Antibody mutations at the FKBP-type domain of trigger factor

The target is the FKBP-type PPIase domain of trigger factor from Listeria monocytogenes serotype 4b: GDTVILDFEGFKDGVAFEGGQAENHSLELGSGQFIPGFEEKLVGLKAGDEADIELTFPEEYHAEDLAGQPVVFKVKLHEIKTKEVP

The starting binder is an antibody Fv with a heavy chain (HC) and a light chain (LC): VH: EVQLVESGGGLVQPGRSLRLSCTASGFTFSRYGMSWVRQAPGKGLEWVAEIRSKYSSYHTEYAESVKGRFTISRDDSKSIVYLQMNSLRTEDTALYYCTRVQKLPIEGRFRLARFFDVWGKGTTVTVSS VL: DIQMTQSPSSVSASVGDRVTITCRASQSDDIIVNWYQQKPGKAPKLLIYATDLLESGVPSRFSGSGSGTDFTLTISSLQPEDFASYFCQQTFSYPYTFGGGTKVEME

A model of the two together, with the target as the first chain:
Amino acid sequence: GDTVILDFEGFKDGVAFEGGQAENHSLELGSGQFIPGFEEKLVGLKAGDEADIELTFPEEYHAEDLAGQPVVFKVKLHEIKTKEVP
Amino acid sequence: EVQLVESGGGLVQPGRSLRLSCTASGFTFSRYGMSWVRQAPGKGLEWVAEIRSKYSSYHTEYAESVKGRFTISRDDSKSIVYLQMNSLRTEDTALYYCTRVQKLPIEGRFRLARFFDVWGKGTTVTVSS
Amino acid sequence: DIQMTQSPSSVSASVGDRVTITCRASQSDDIIVNWYQQKPGKAPKLLIYATDLLESGVPSRFSGSGSGTDFTLTISSLQPEDFASYFCQQTFSYPYTFGGGTKVEME
């Protein structure tokens, strides 16, 4: 339901990878948009919080360098927007 | 604010060259791939070229219609992407847009989604005798 | 190369109508498509990426769906600002290709 505005940058073996970063990205929580565990680890964060989110990409991922690999996403949460019903 | 500003368009004769520039601001340019998309007058959109970020070794790709004639390049220190257009033809006449290529790790697709999330206003290239 | 066949090429509609635009890929399973809106004299604007994910700031009346080779953009209740051209795009493989566009016009 809620929408968060965040920055994130992904690192594999301490090195940033293309496709792992966004600035001021809007993500609707509960959408299942990102890889498993990403949204869950945003739970409890507040606007202004920073976090390191550790994840492992699914083994069947078609990005060869990422499939099955552990990564760290460095996240900064800017805003939490509650979805208003008209 | 995130912005892409193209320049360098103009009227040129067939067979001549032109260099387009696209200046980026408001984001960490070196992290993103960049692309050029053109639109001929009254026509649809045609992808022209892409240059990936330093994390993908600046890999480049071209549409077949421009391969061998156009070169995409970038200067991360200046946040500029270029399109060098050689041996221009009348069919290259179009509005040329600079775009940012976003990639996101989408779970349900098992691949990185690629899309153009930021566009400039374009610069017009007219190739005419 | 993957060709994107978009239909219809134009549609006349009134405010409040449900508008459906389709895009068919010439080959390949598991492609995903993006949708862009272009108003006269303006640059294209991303509406939907990865087939069904809504870009920030895009109204919820826009939705995308599809799988295999068939993809759909739906506007559930057309608003005055939605009269524009719409393009689908595949970025599964190079060269990236766009559909031919659909112009949504006031009836």

The target site includes acidic residues (Glu9, Glu18, Glu23), nonpolar ones (Phe8, Phe34, Ile35, Phe57, Phe73) and a loop bearing Glu60, Tyr61 and His62. Binder residues are marked HC or LC, and all others belong to the target. Numbering runs sequentially along each chain.

All structures and outcomes here are computed predictions, and real binding may differ. Each candidate is made from, and compared with, the working design, meaning the best so far.

1. HC Leu104, in the third heavy-chain binding loop (CDR-H3), rests against Phe8. Could mutating HC leucine 104 to valine weaken the interaction? Result: Yes, it is predicted to weaken it greatly. No reliable bound arrangement emerges. The shorter, beta-branched valine may reach the aromatic surface poorly or distort the loop.

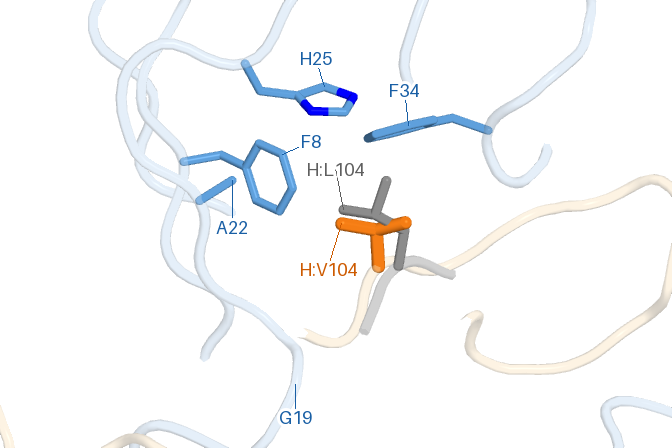
HC leucine 104 to valine is shown near Phe8, His25 and Phe34, with the old side chain gray, the new one orange and target residues blue. Each close-up shows one of several predicted models, with close polar atoms joined by dashes; the text follows the consensus of the predictions, so the two can differ.

2. HC Ile106 touches Gln33 and makes a backbone hydrogen bond to Tyr61. HC Glu107 pairs backbones with Gln33 and lies against Phe34, Ile35 and Pro36, while LC Tyr49 grazes His25 and Gln33. With HC isoleucine 106 to arginine, HC glutamate 107 to aspartate and LC tyrosine 49 to lysine, does the binder hold on as well as before? Result: No, its predicted hold is far weaker. The complex is too uncertain to interpret, and no single mutation can be blamed.

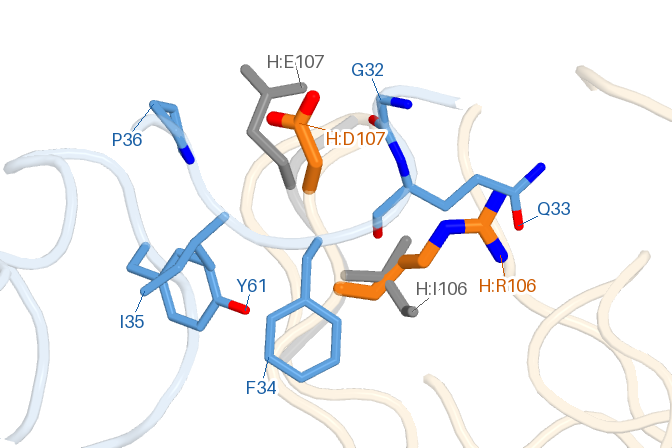
HC isoleucine 106 to arginine and glutamate 107 to aspartate appear with Gln33, Phe34, Pro36 and Tyr61.

3. HC Ser53 hydrogen-bonds to Glu18 through both backbone and side chain. Is HC serine 53 to aspartate neutral for binding? Result: No, it is predicted to be very detrimental. The binder has no dependable placement, plausibly because the added negative charge repels Glu18.

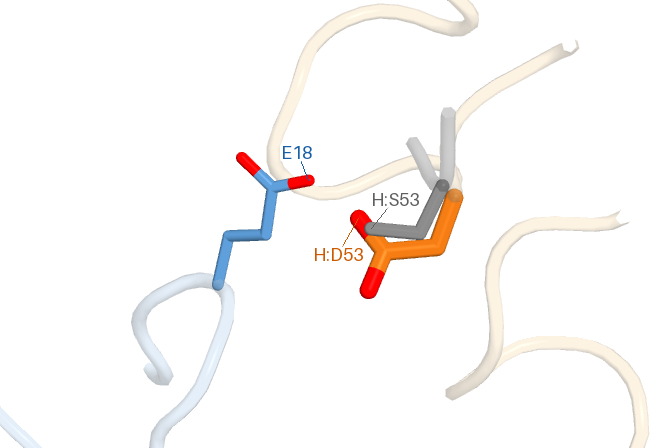
HC serine 53 to aspartate is shown beside Glu18.

4. HC Tyr55 covers Ala16, Phe17 and Glu18, and HC Leu104 meets Phe8. HC Phe110 leans on Glu60 and Tyr61 and pairs backbones with His62. If we combine HC tyrosine 55 to serine, leucine 104 to threonine and phenylalanine 110 to leucine, does the binder hold on any differently? Result: Yes, it is expected to lose much of its hold. Its position is unresolved. Shrinking three contacting side chains probably costs packing, though their effects cannot be separated here.

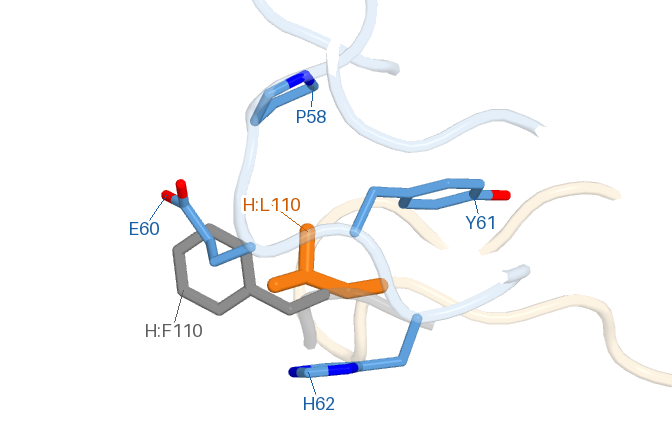
HC phenylalanine 110 to leucine appears with Pro58, Glu60, Tyr61 and His62.

5. HC Arg31 forms salt bridges with Glu9 and Glu23 and a backbone hydrogen bond to Gln21. Is the HC arginine 31 to lysine candidate worse at binding than the working design? Result: No, it is predicted to be better, and it becomes the working design. Lysine keeps the Glu9 bridge and Gln21 bond but gives up Glu23, while HC Pro105 gains contact with Phe8. The binder may sit more favorably, but the contacts do not clearly explain the gain.

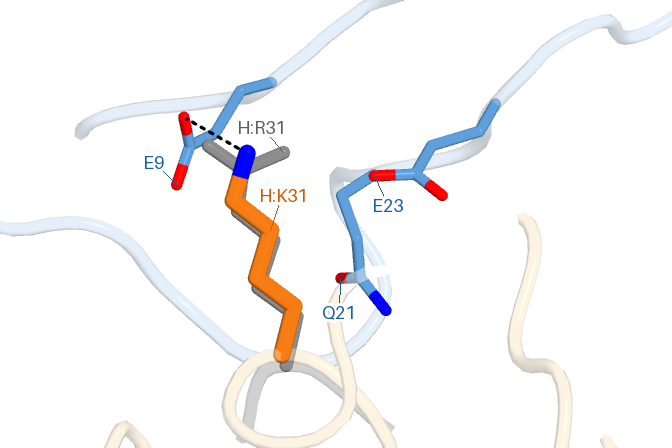
HC arginine 31 to lysine is shown with Glu9, Gln21 and Glu23.

6. LC Leu53 sits against Gln33. Could LC leucine 53 to glutamine weaken the interaction? Result: Yes, weaker binding is expected. Both LC Gln53 and LC Tyr49 now hydrogen-bond to Gln33, but HC Pro105 loses its packing against Phe34. New polar bonds, which compete with water, may not repay the lost nonpolar contact.

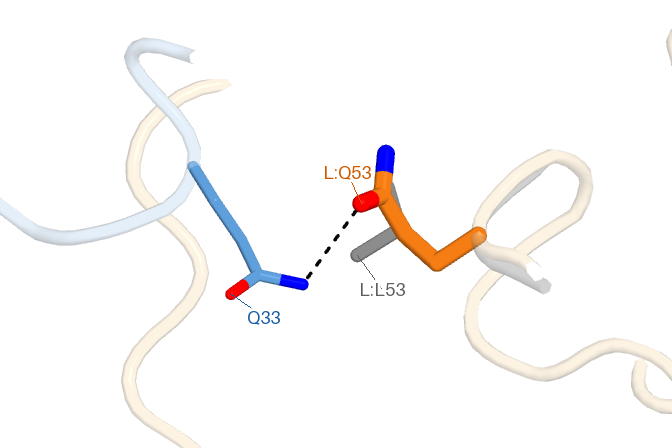
LC leucine 53 to glutamine is shown beside Gln33.

7. In the working design, HC Tyr55 hydrogen-bonds to Glu9 as well as covering Ala16, Phe17 and Glu18. With HC tyrosine 55 to arginine, does the binder still hold on as well? Result: No, it is predicted to hold on far less well. Arginine forms a salt bridge with Glu9 but packs only against Ala16. HC Arg52 loses its Glu18 contact, and HC Leu104 replaces HC Pro105 against Phe8. Charge pairing seems a poor substitute for the broad ring.

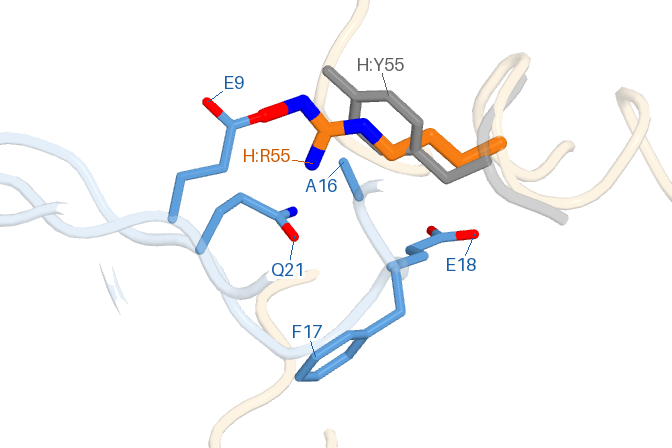
HC tyrosine 55 to arginine appears with Glu9, Ala16, Phe17 and Glu18.

8. HC Tyr55 still spans Glu9 and Ala16 through Glu18. Is HC tyrosine 55 to methionine a neutral change? Result: No, computed binding is much worse. Only the Ala16 contact survives, and HC Ser53 loses its backbone bond to Glu18. A flexible nonpolar chain apparently cannot replace the ring and its hydroxyl.

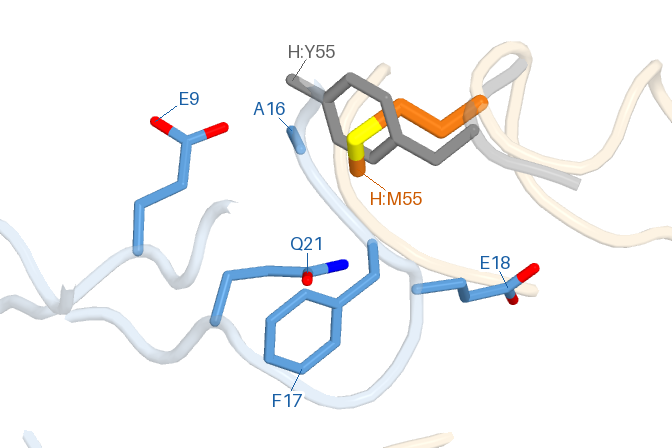
HC tyrosine 55 to methionine appears with Glu9, Ala16, Phe17 and Glu18.

9. HC Pro105 nestles among Phe8, Phe34, Phe57 and Phe73, and its backbone hydrogen-bonds to that of Ile35. If we mutate HC proline 105 to leucine, does the hold change? Result: Yes, the predicted hold falls sharply. No trustworthy complex emerges. Proline's compact ring probably both fits the aromatic pocket and shapes the loop.

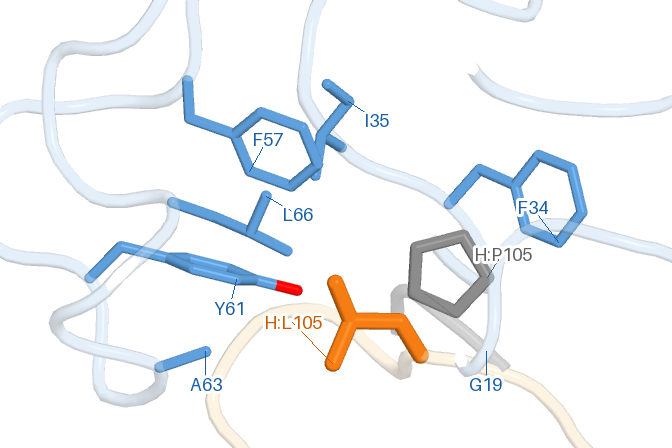
HC proline 105 to leucine is shown with Phe34, Ile35, Phe57 and Tyr61.

10. HC Leu104 now only brushes residues such as Phe8, His25 and Phe34. The HC Ile106 backbone bonds to Tyr61, and HC Phe110 contacts Pro58, Glu60, Tyr61 and His62. Is a candidate with HC leucine 104 to threonine, isoleucine 106 to leucine and phenylalanine 110 to isoleucine worse at binding? Result: Yes, it is predicted to be far worse. Its contacts are uncertain and no mutation is isolated, although the outcome fits the earlier losses with a beta-branched residue at HC 104.

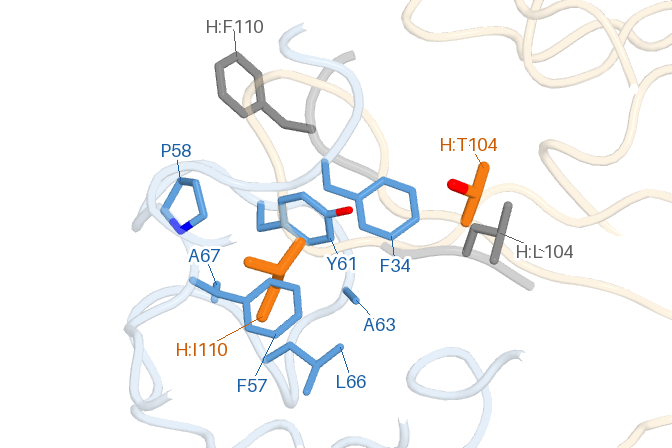
HC leucine 104 to threonine and phenylalanine 110 to isoleucine are overlaid on the working design's pose, with Phe34, Phe57, Pro58 and Tyr61.

11. HC Pro105 remains among the four target phenylalanines. Could HC proline 105 to methionine weaken the interaction? Result: Yes, a large loss is predicted. The binder again cannot be placed reliably, suggesting that nonpolar character alone does not satisfy this pocket.

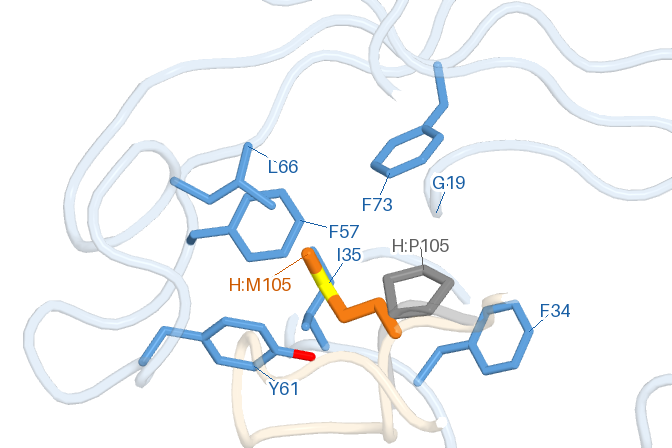
HC proline 105 to methionine is overlaid on the working design's pose, with Phe34, Ile35, Phe57 and Phe73.

12. HC Phe110 lies against Pro58, Glu60 and Tyr61 and pairs backbones with His62. With HC phenylalanine 110 to leucine alone, does the binder hold on as well as before? Result: No, it is expected to hold on less well. Leucine keeps the backbone bond and touches Glu60 and His62, but no longer packs against Pro58 or Tyr61. HC Ile106 loses its Tyr61 bond, HC Leu104 takes over Phe8 from HC Pro105, and HC Glu107 gains Gly32. The aromatic ring may help seat the whole loop.

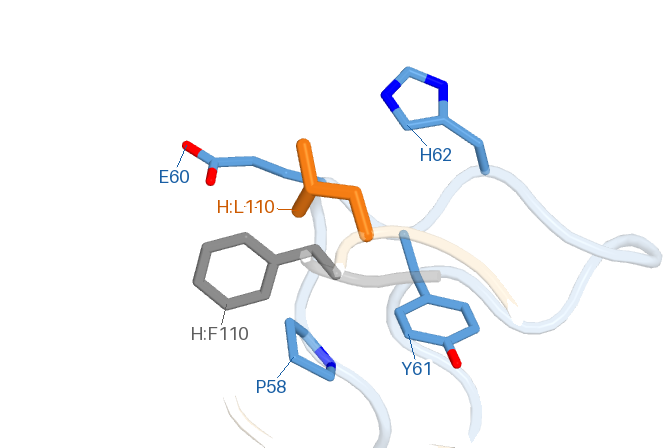
HC phenylalanine 110 to leucine is shown with Pro58, Glu60, Tyr61 and His62.

13. HC Lys31 bonds to Glu9 and Gln21. HC Lys103 forms a salt bridge with Glu18 and touches Gly19, while HC Arg114 has no lasting target contact. Is combining HC lysine 31 to arginine, lysine 103 to leucine and arginine 114 to tyrosine neutral? Result: No, it is predicted to be beneficial, and all three mutations enter the working design. HC Arg31 bridges Glu9 and Glu23, HC Leu103 keeps only Gly19, and HC Gln102 gains a hydrogen bond to the Gln21 backbone. Since lysine outperforms arginine in candidate 5, the gain may come from the other mutations or from the combination.

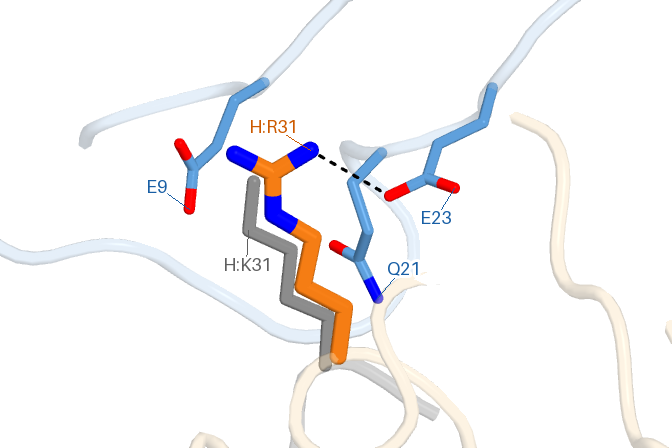
HC lysine 31 to arginine appears with Glu9, Gln21 and Glu23.

14. HC Thr28 and HC Tyr32 both hydrogen-bond to Glu23, and HC Arg52 rests on Glu18. If we introduce HC threonine 28 to tyrosine, tyrosine 32 to valine and arginine 52 to isoleucine, does the hold change? Result: Yes, the modelled hold is far weaker. No clear binding geometry emerges. Disrupted contacts around the two glutamates are a plausible cause, with each mutation's share unknown.

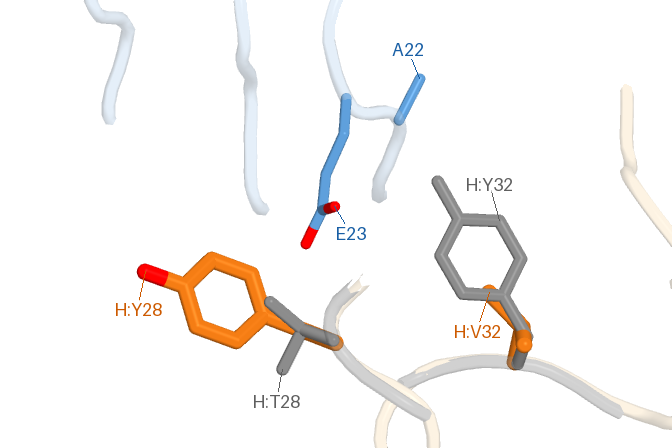
HC threonine 28 to tyrosine and tyrosine 32 to valine are overlaid on the working design's pose, with Ala22 and Glu23.

15. HC Arg109 makes only glancing contact with His62. Is the HC arginine 109 to tyrosine candidate worse at binding? Result: No, it is predicted to be better, and the mutation is kept. Tyrosine also just skims His62, so the contacts do not explain the improvement.

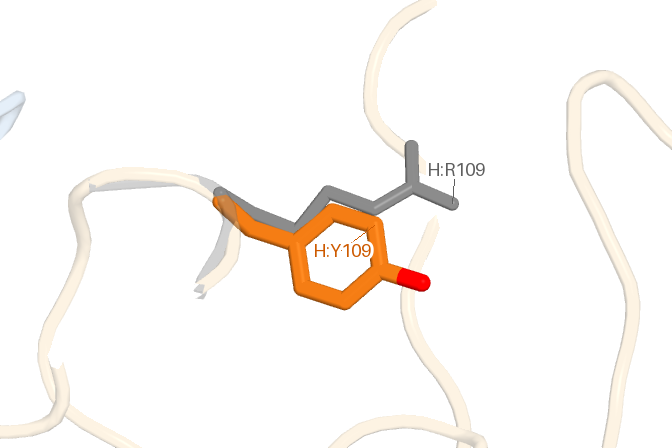
HC arginine 109 to tyrosine is shown with no target residue close enough to draw.

16. HC Leu103 lies against Gly19. Could HC leucine 103 to phenylalanine weaken the interaction? Result: Yes, it is expected to weaken it greatly, so leucine stays. The ring touches both Glu18 and Gly19, but HC Gln102 loses its bond to Gln21. The rigid bulk may displace the neighboring part of the loop.

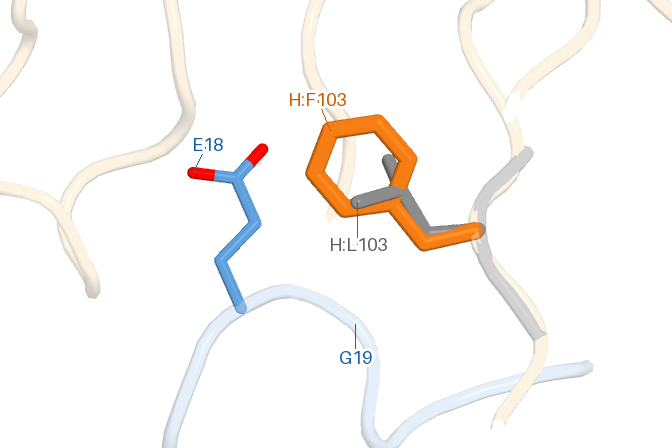
HC leucine 103 to phenylalanine appears with Glu18 and Gly19.

The best design is candidate 15, predicted to bind far better than the start. It carries HC lysine 103 to leucine, arginine 109 to tyrosine and arginine 114 to tyrosine, with HC Arg31 restored.

Its sequence is: VH: EVQLVESGGGLVQPGRSLRLSCTASGFTFSRYGMSWVRQAPGKGLEWVAEIRSKYSSYHTEYAESVKGRFTISRDDSKSIVYLQMNSLRTEDTALYYCTRVQLLPIEGYFRLAYFFDVWGKGTTVTVSS VL: DIQMTQSPSSVSASVGDRVTITCRASQSDDIIVNWYQQKPGKAPKLLIYATDLLESGVPSRFSGSGSGTDFTLTISSLQPEDFASYFCQQTFSYPYTFGGGTKVEME

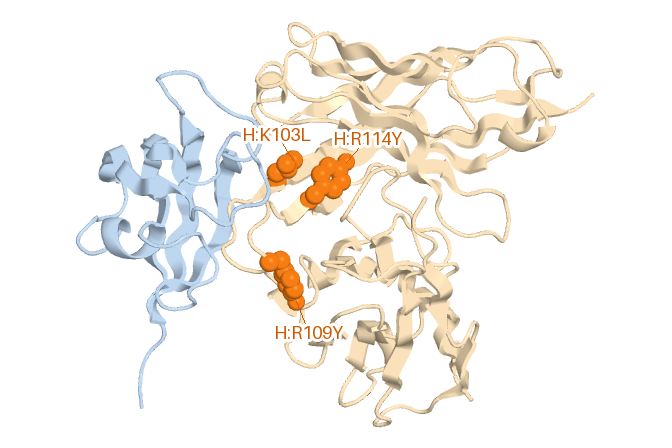
The final complex shows the target in pale blue, the binder in pale orange and the side chains that differ from the start as orange spheres.

For this target, the predictions favor a CDR-H3 with proline at HC 105 in the aromatic pocket, leucine at HC 104 beside it, and phenylalanine at HC 110 against Pro58 and Tyr61. Backbone bonds from this loop reach Gln33, Ile35, Tyr61 and His62. Leucine is preferred to phenylalanine at HC 103 and to glutamine at LC 53, and tyrosine to arginine at HC 109.

Around the target's glutamates, the predictions favor tyrosine at HC 55, a small uncharged hydrogen-bond donor at HC 53 and a positive side chain at HC 31, with HC Thr28, Tyr32 and Arg52 retained as a group. They argue against placing an acid at HC 53 beside Glu18, replacing the pocket proline, or trading well-fitted packing for an extra hydrogen bond or salt bridge.